# An antibody Fv against a Dickeya NUDIX hydrolase

The binder covers a surface of the Dickeya NUDIX hydrolase where several strands meet neighbouring loops. Hydrophobic side chains lie beside an arginine on the strands, and an adjoining loop carries aromatic and acidic residues.

Target sequence: MIRCACLVHYLNNQLLVVKPRNKNVWYLPGGKIDDGENIRSALIRELQEELNIQLREEDITYLRSVIGPSHDYFDDTLLHCFTTTAASLDIQPNNEIEQARYIAYGDVEVAPLVSTFIR

Starting Fv: VH: QVQLVQSGAEVKKPGASVKVSCKASGYDFNKKVLHWVRQAPGQGLEWVGWIFPGEGVIFYAQKFRGRVTMTRDTSISTAYMELSRLRSDDTAVYYCARMVMFRRRQPSAYWGRGTLVTVSS VL: QAVLTQPPSVSGAPGQRVTISCTGSSSDRGGGYVVHWYQQLPGTAPKLLIYGNNNRPSGVPDRFSGSKSGTSASLAITGLQAEDEADYYCQSTKGSSTYAVFGGGTQLTVL

Structure prediction before any mutation:
Amino acid sequence: MIRCACLVHYLNNQLLVVKPRNKNVWYLPGGKIDDGENIRSALIRELQEELNIQLREEDITYLRSVIGPSHDYFDDTLLHCFTTTAASLDIQPNNEIEQARYIAYGDVEVAPLVSTFIR
Amino acid sequence: QVQLVQSGAEVKKPGASVKVSCKASGYDFNKKVLHWVRQAPGQGLEWVGWIFPGEGVIFYAQKFRGRVTMTRDTSISTAYMELSRLRSDDTAVYYCARMVMFRRRQPSAYWGRGTLVTVSS
Amino acid sequence: QAVLTQPPSVSGAPGQRVTISCTGSSSDRGGGYVVHWYQQLPGTAPKLLIYGNNNRPSGVPDRFSGSKSGTSASLAITGLQAEDEADYYCQSTKGSSTYAVFGGGTQLTVL
Repeated sequence: MIRCACLVHYLNNQLLVVKPRNKNVWYLPGGKIDDGENIRSALIRELQEELNIQLREEDITYLRSVIGPSHDYFDDTLLHCFTTTAASLDIQPNNEIEQARYIAYGDVEVAPLVSTFIR
Repeated sequence: QVQLVQSGAEVKKPGASVKVSCKASGYDFNKKVLHWVRQAPGQGLEWVGWIFPGEGVIFYAQKFRGRVTMTRDTSISTAYMELSRLRSDDTAVYYCARMVMFRRRQPSAYWGRGTLVTVSS
Repeated sequence: QAVLTQPPSVSGAPGQRVTISCTGSSSDRGGGYVVHWYQQLPGTAPKLLIYGNNNRPSGVPDRFSGSKSGTSASLAITGLQAEDEADYYCQSTKGSSTYAVFGGGTQLTVL
């Protein structure tokens, strides 16, 4: 079981997604939770590393946890999903992230779990 | 080597509660999802929900929300399913199971032998 | 709640081919679903027979096969044998896999 934390954030009913370099599908912002790492701390760390977003623990709210496929279906992923009260984010993608976008259904190819969040 | 050992059969009256246990061995209990599935006599399999013991994250099938509680004790690698306000149509064998989700390389489907719960007046 | 539809029963003579259908909806928002098959002999817990639409676990004979096209999946048994008499269930994992669903089951009789 791979454990991840992610952000579910909407602007004008469009979902924030990221495209990692060298990948052709889009994901929710976030990543793996390190062993012994607090889930909320993992999300805050990943958002800063990927998108240069600085959120505090009080700025994020637990939404739900879901199970879906890992990359290549090698393992299952337990994904802890959070929202934020921030109305908009100052997004600056870093080296690992080629692009960040707000999307509607069908705009880009997304990982299977991501489609369940698109409005 | 993977084993799921369930508690023994139970007889309950309508309105009571039942708590079934499932002790896991042969794998890391905290790192795998455990499902609960029931089967009424002569009927098909019905999924009840899942628990991830390492973090205590739970999901219940809609039919059982409000009546089912899933818990675990990680110190003894044991999961529990409690069903309240029992009625006669809750009579079933209750299984704990590790079920295949999306994993393609190796099947990891292991089932307990089941716990018969009989609800009668 | 998602529904997986199976015929309540099928039958065949020894040596024949039978198929068991499993029909459901695709995952919402264009996600695919994956179908697994279980065999349940009388008085026993279910046993995994096919996983990931068409893969056999070790120890399952190659006369068992699975396939999926769109919202329809099928279990095929060739060279039918008496020990194949059992109940067969399809199981899906839909959407985010938060939700698991079983088909209603199919009783296979070997005549």

All structures here are predicted, and every outcome is computed from them rather than measured. H: and L: mark the binder's heavy and light chains, each numbered sequentially, while target residues have no prefix. Each candidate is made from and compared with the parent, the best design so far.

## 1. What does H:K32->F/H:F102->I/L:G30->L do?

The predicted effect is strongly negative. In the parent, H:F102 of CDR-H3 lies against G68, P69 and Y73, while H:K32 (CDR-H1) and L:G30 (CDR-L1) only graze M1 and Y105, respectively. The candidate cannot be placed reliably, so its contacts are unknown. Losing the ring may matter, but so may the bulk added at the other two positions.

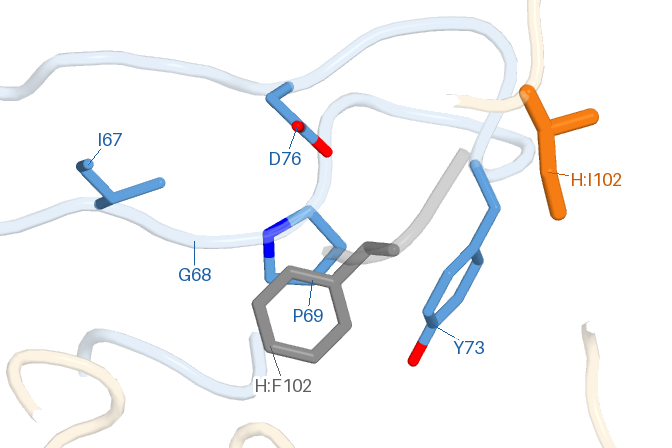
H:F102->I laid onto the parent's pose near G68, P69 and Y73, with the old side chain gray, the new one orange and target residues blue. Here and below, any dashes link polar atoms that lie close in one sampled model; some don't hold up in repeat predictions, and the text doesn't count them.

## 2. How does H:F52->Y/H:E55->Y/L:S97->W fare?

This candidate has a large negative predicted effect. In the parent's CDR-H2, H:F52 rests on M1, R3 and L78, and H:E55 forms a salt bridge with R3 and a hydrogen bond to H80. L:S97 of CDR-L3 just brushes I67. Tyrosine cannot supply glutamate's charge, a plausible cost, but no dependable pose emerges and the mutations cannot be judged separately.

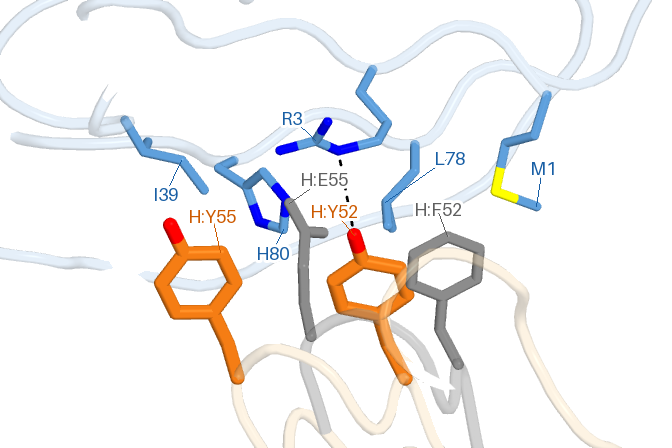
H:E55->Y/H:F52->Y beside M1, R3, L78 and H80.

## 3. What follows from L:T93->D?

The predicted effect is negative. Neither residue at this CDR-L3 position holds a steady contact with the target, yet H:V33 loses M1 and H:F102 loses Y73. The added charge may disturb the loops indirectly, though the contacts do not show how.

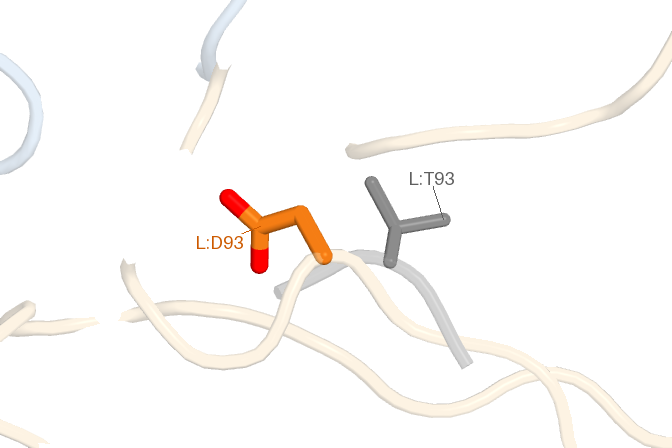
L:T93->D, with no target residue close enough to draw.

## 4. Does L:R29->N/L:S97->L/L:T98->N change the prediction?

The predicted effect is about neutral, and the parent stays. In CDR-L3, two marginal residues become involved: L:L97 nestles against V66, L113 and T116, and L:N98 hydrogen-bonds to the backbone of S65 and I67. In CDR-L1, however, L:N29 gives up arginine's packing against Y105 and its bond to the I118 backbone. Elsewhere, H:R103 gains a salt bridge with D75 and H:E55 loses packing against R3. Gains and losses may cancel.

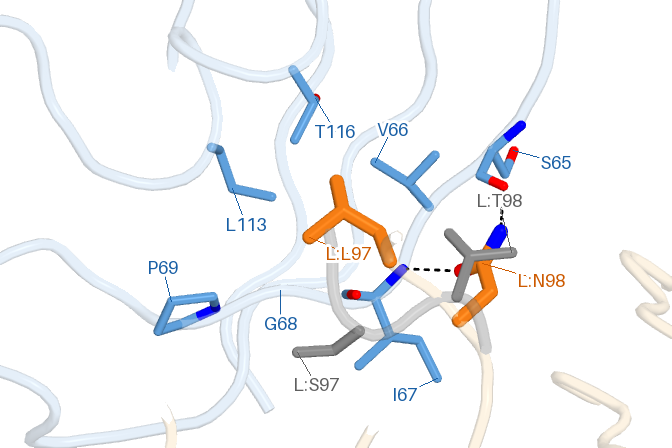
L:T98->N/L:S97->L near S65, V66, I67, L113 and T116.

## 5. What happens with H:E55->T/H:F102->W/H:R104->H?

The effect is predicted to be strongly negative. Threonine removes the charge that pairs with R3, and tryptophan enlarges the ring beside G68 and P69. Histidine replaces a CDR-H3 arginine that lies against Y73 and shares a backbone hydrogen bond with it. Any of these could hurt, and the pose is too uncertain to say which.

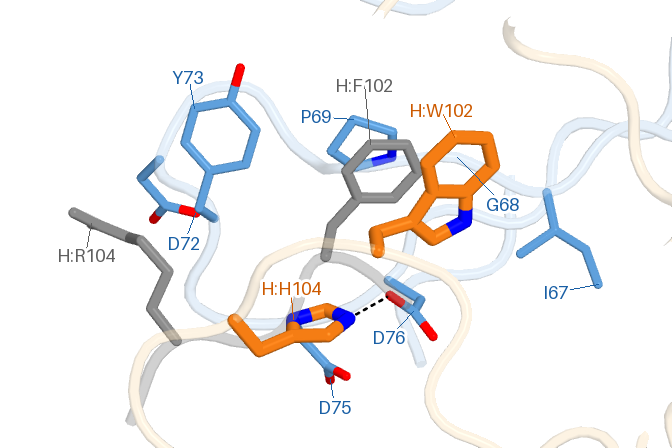
H:F102->W/H:R104->H around G68, P69, Y73 and D76.

## 6. What does H:F52->Y/L:G95->Y/L:T98->N do?

The predicted effect is positive, and all three mutations pass into the new parent. In CDR-L3, L:G95 has no steady contact, whereas L:Y95 spreads across G68, P69 and the helix residues P112, L113 and T116. Prolines offer good surfaces for an aromatic ring.

L:N98 turns threonine's glancing touch into hydrogen bonds with the backbone of S65 and I67, a natural role for an amide beside a strand. H:Y52 keeps phenylalanine's partners, M1, R3 and L78. The light-chain gains seem to outweigh lost packing at H:V33 and between H:F102 and Y73, though this candidate isolates no single mutation.

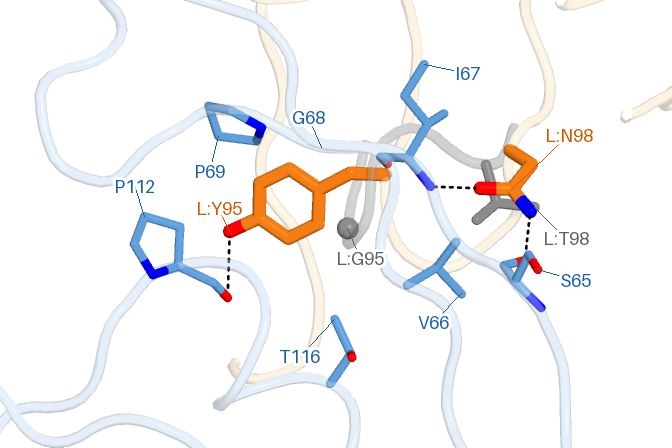
L:G95->Y/L:T98->N with the S65 to P69 stretch, P112 and T116.

## 7. How does L:G32->S compare?

The prediction is essentially unchanged, so the mutation is not kept. Serine in CDR-L1 grazes Y73, where glycine has no lasting contact, and L:N98 loses its bond to S65. So light a touch probably adds little.

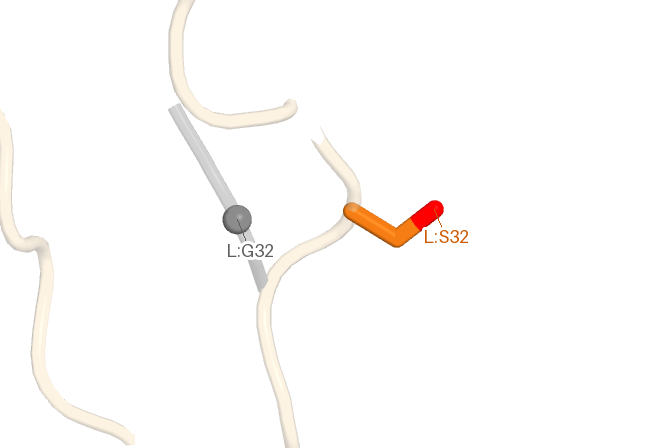
L:G32->S, with the parent laid onto the new pose and no target residue close enough to draw.

## 8. What comes of H:M101->R?

Its predicted effect is negative. Both side chains at this CDR-H3 position lie against I67, so the contacts do not explain the result. One possibility is that a charge suits this hydrophobic neighbour less well than methionine does.

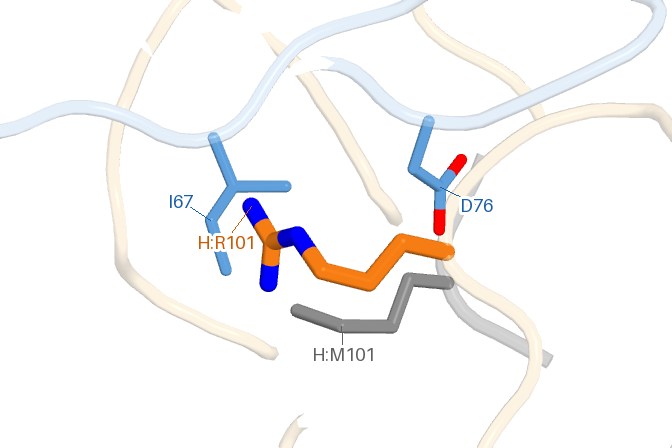
H:M101->R beside I67 and D76.

## 9. What does H:F102->I do on its own?

Here the predicted effect is strongly negative. The parent's phenylalanine covers I67, G68 and P69, and its backbone hydrogen-bonds to D76. Isoleucine touches G68, P69 and D76 but loses I67 and that bond. The backbone bond from H:R104 to Y73 also goes, as does packing of H:R103 against D75 and L:Y95 against P112. The flat phenyl ring may seat the loop in a way that a shorter, branched side chain cannot.

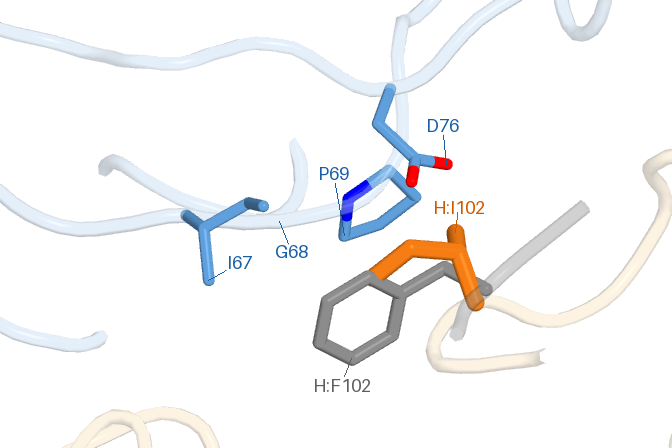
H:F102->I among I67, G68, P69 and D76.

## 10. How does H:F102->E fare?

A large negative effect is predicted. Glutamate leaves the I67 to P69 patch for F74 and D75, bringing its charge close to that of D76. H:R104 lets go of Y73, and H:R103 of D75. Repulsion and the missing ring probably outweigh the new packing by H:V33 and H:M101.

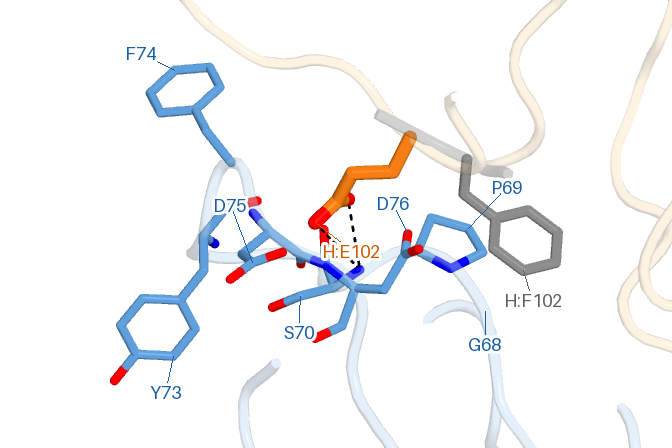
H:F102->E near P69, F74, D75 and D76.

## 11. What follows from H:W50->I/H:F102->L/L:N98->Y?

Together they have a negative predicted effect. The pose shifts, and H:I50 in CDR-H2 lacks tryptophan's contact with I67. H:L102 moves to Y73, F74 and D75, while L:Y98 occupies the patch that phenylalanine vacates and hydrogen-bonds to D76. It shares a backbone bond with I67 but lacks asparagine's bond to S65. With so much rearranged, the cost cannot be assigned to one mutation.

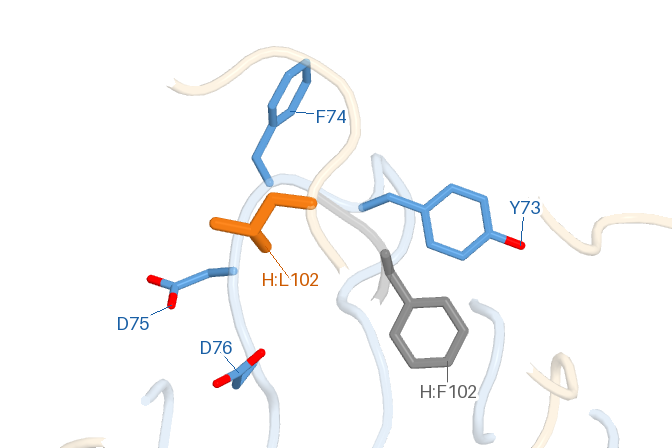
H:F102->L near Y73, F74, D75 and D76, with the parent laid onto the new pose.

## 12. Does H:R103->T change the prediction?

The predicted effect is roughly neutral, and arginine stays. In CDR-H3, H:R103 leans on D75 and hydrogen-bonds to the F74 backbone. Threonine loses D75 but keeps the F74 bond and adds bonds to Y73 and D76, while H:Q106 reaches F74. A small polar residue appears able to stand in here.

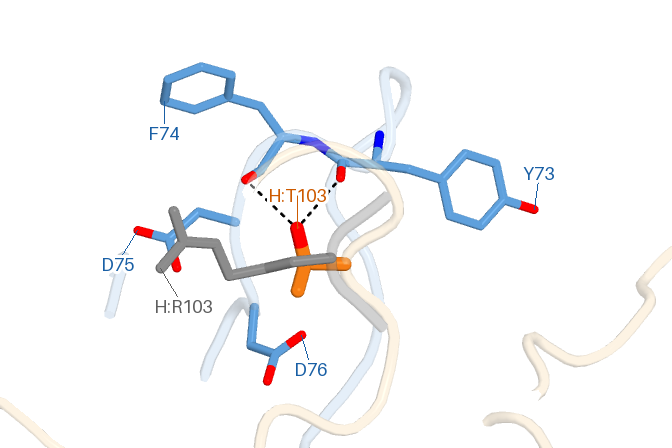
H:R103->T alongside Y73, F74, D75 and D76.

## 13. What happens with L:N98->A?

The effect is predicted to be negative. Alanine only brushes I67, losing the bonds to the S65 and I67 backbone and the packing against V66. New contacts by H:V33 and H:R103 do not compensate. This single mutation supports a contribution from the asparagine itself.

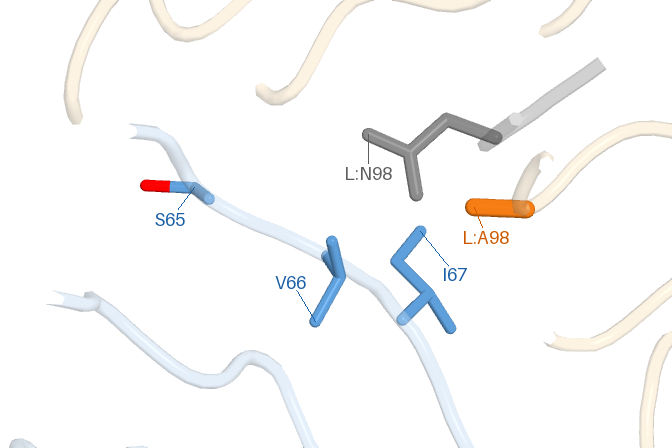
L:N98->A next to S65, V66 and I67.

## 14. What comes of H:V33->L?

Its predicted effect is positive, making this candidate the parent. Valine in CDR-H1 scarcely reaches M1 and I67, whereas leucine, one carbon longer, settles against both. Better filling of this hydrophobic patch is a likely reason. H:W50 loses I67, but L:S96 gains V66, and hydrogen bonds form from the H:R103 backbone to D76 and from L:R29 to the R119 backbone.

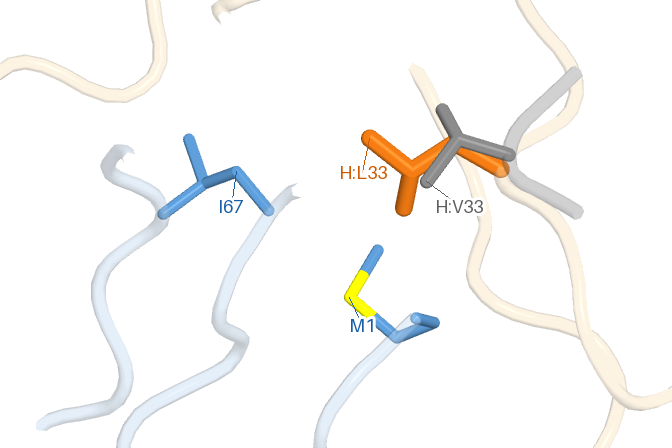
H:V33->L beside M1 and I67.

## 15. How does H:L33->W/H:R104->W/H:R105->F compare?

The predicted effect is strongly negative. H:W33 keeps M1 and I67 and adds L78, while in CDR-H3, H:W104 retains Y73 and H:F105 retains F74. Only the packing of L:N98 against V66 disappears, so the contacts explain little. Crowding, or removing two positive charges near an acidic stretch, may contribute.

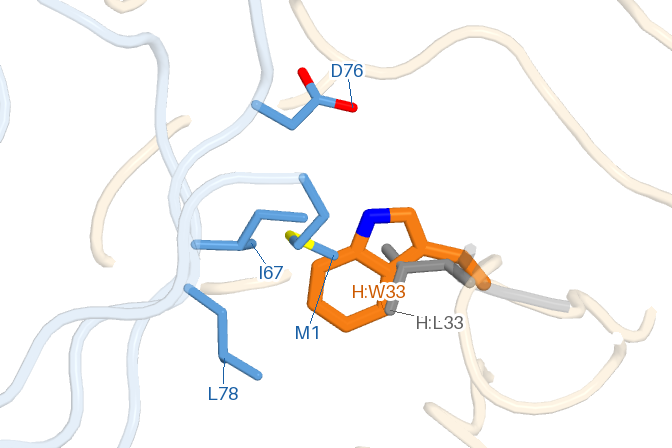
H:L33->W among M1, I67, D76 and L78.

## 16. What does H:M101->R do alongside H:L33?

A negative effect is again predicted. Arginine preserves methionine's contact with I67, but L:S96 loses its packing against V66 and T116 and its backbone bond with I67. The same outcome in two parents suggests that this position suits methionine better.

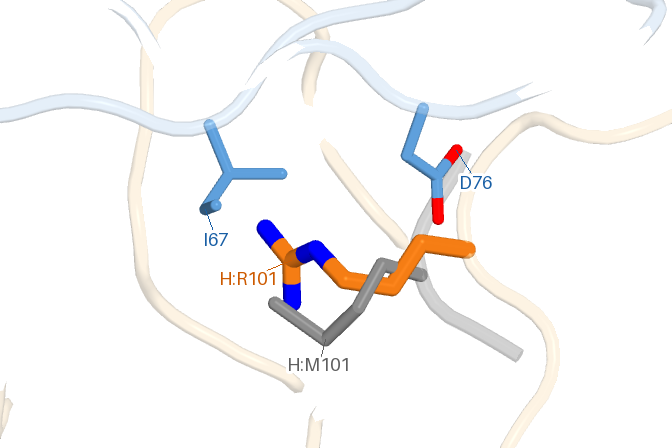
H:M101->R near I67 and D76.

## What the target wants from a binder

The best design is candidate 14, carrying H:V33->L/H:F52->Y/L:G95->Y/L:T98->N. Its predicted binding is far better than that of the starting Fv, with moderate confidence in the modelled interface.

Final Fv: VH: QVQLVQSGAEVKKPGASVKVSCKASGYDFNKKLLHWVRQAPGQGLEWVGWIYPGEGVIFYAQKFRGRVTMTRDTSISTAYMELSRLRSDDTAVYYCARMVMFRRRQPSAYWGRGTLVTVSS VL: QAVLTQPPSVSGAPGQRVTISCTGSSSDRGGGYVVHWYQQLPGTAPKLLIYGNNNRPSGVPDRFSGSKSGTSASLAITGLQAEDEADYYCQSTKYSSNYAVFGGGTQLTVL

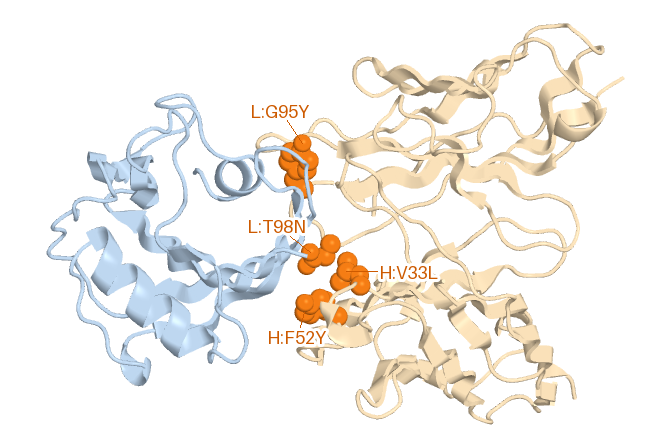
The whole final complex, with the target pale blue, the binder pale orange and side chains that differ from the start as orange spheres.

The predictions favor a binder that surrounds S65 to P69 with both chains. From the heavy chain, they favor phenylalanine at H:102, leucine at H:33 to reach M1 and I67, and methionine over arginine at H:101. From the light chain, they favor asparagine at L:98 to bond with the strand's backbone. Tyrosine at L:95 appears to suit P69 and P112, although it is never tested alone.

Around this core, the favored design keeps an aromatic ring at H:52, glutamate at H:55 facing R3, and arginines at H:104 and H:105, all on evidence from combined mutations. H:103 accepts arginine or threonine.

The predictions argue most strongly against isoleucine or glutamate at H:102 among single mutations, and also against aspartate at L:93 and alanine at L:98. They give no support to adding aromatic bulk everywhere: placing it at H:33, H:104 and H:105 together is strongly unfavorable even though most contacts survive.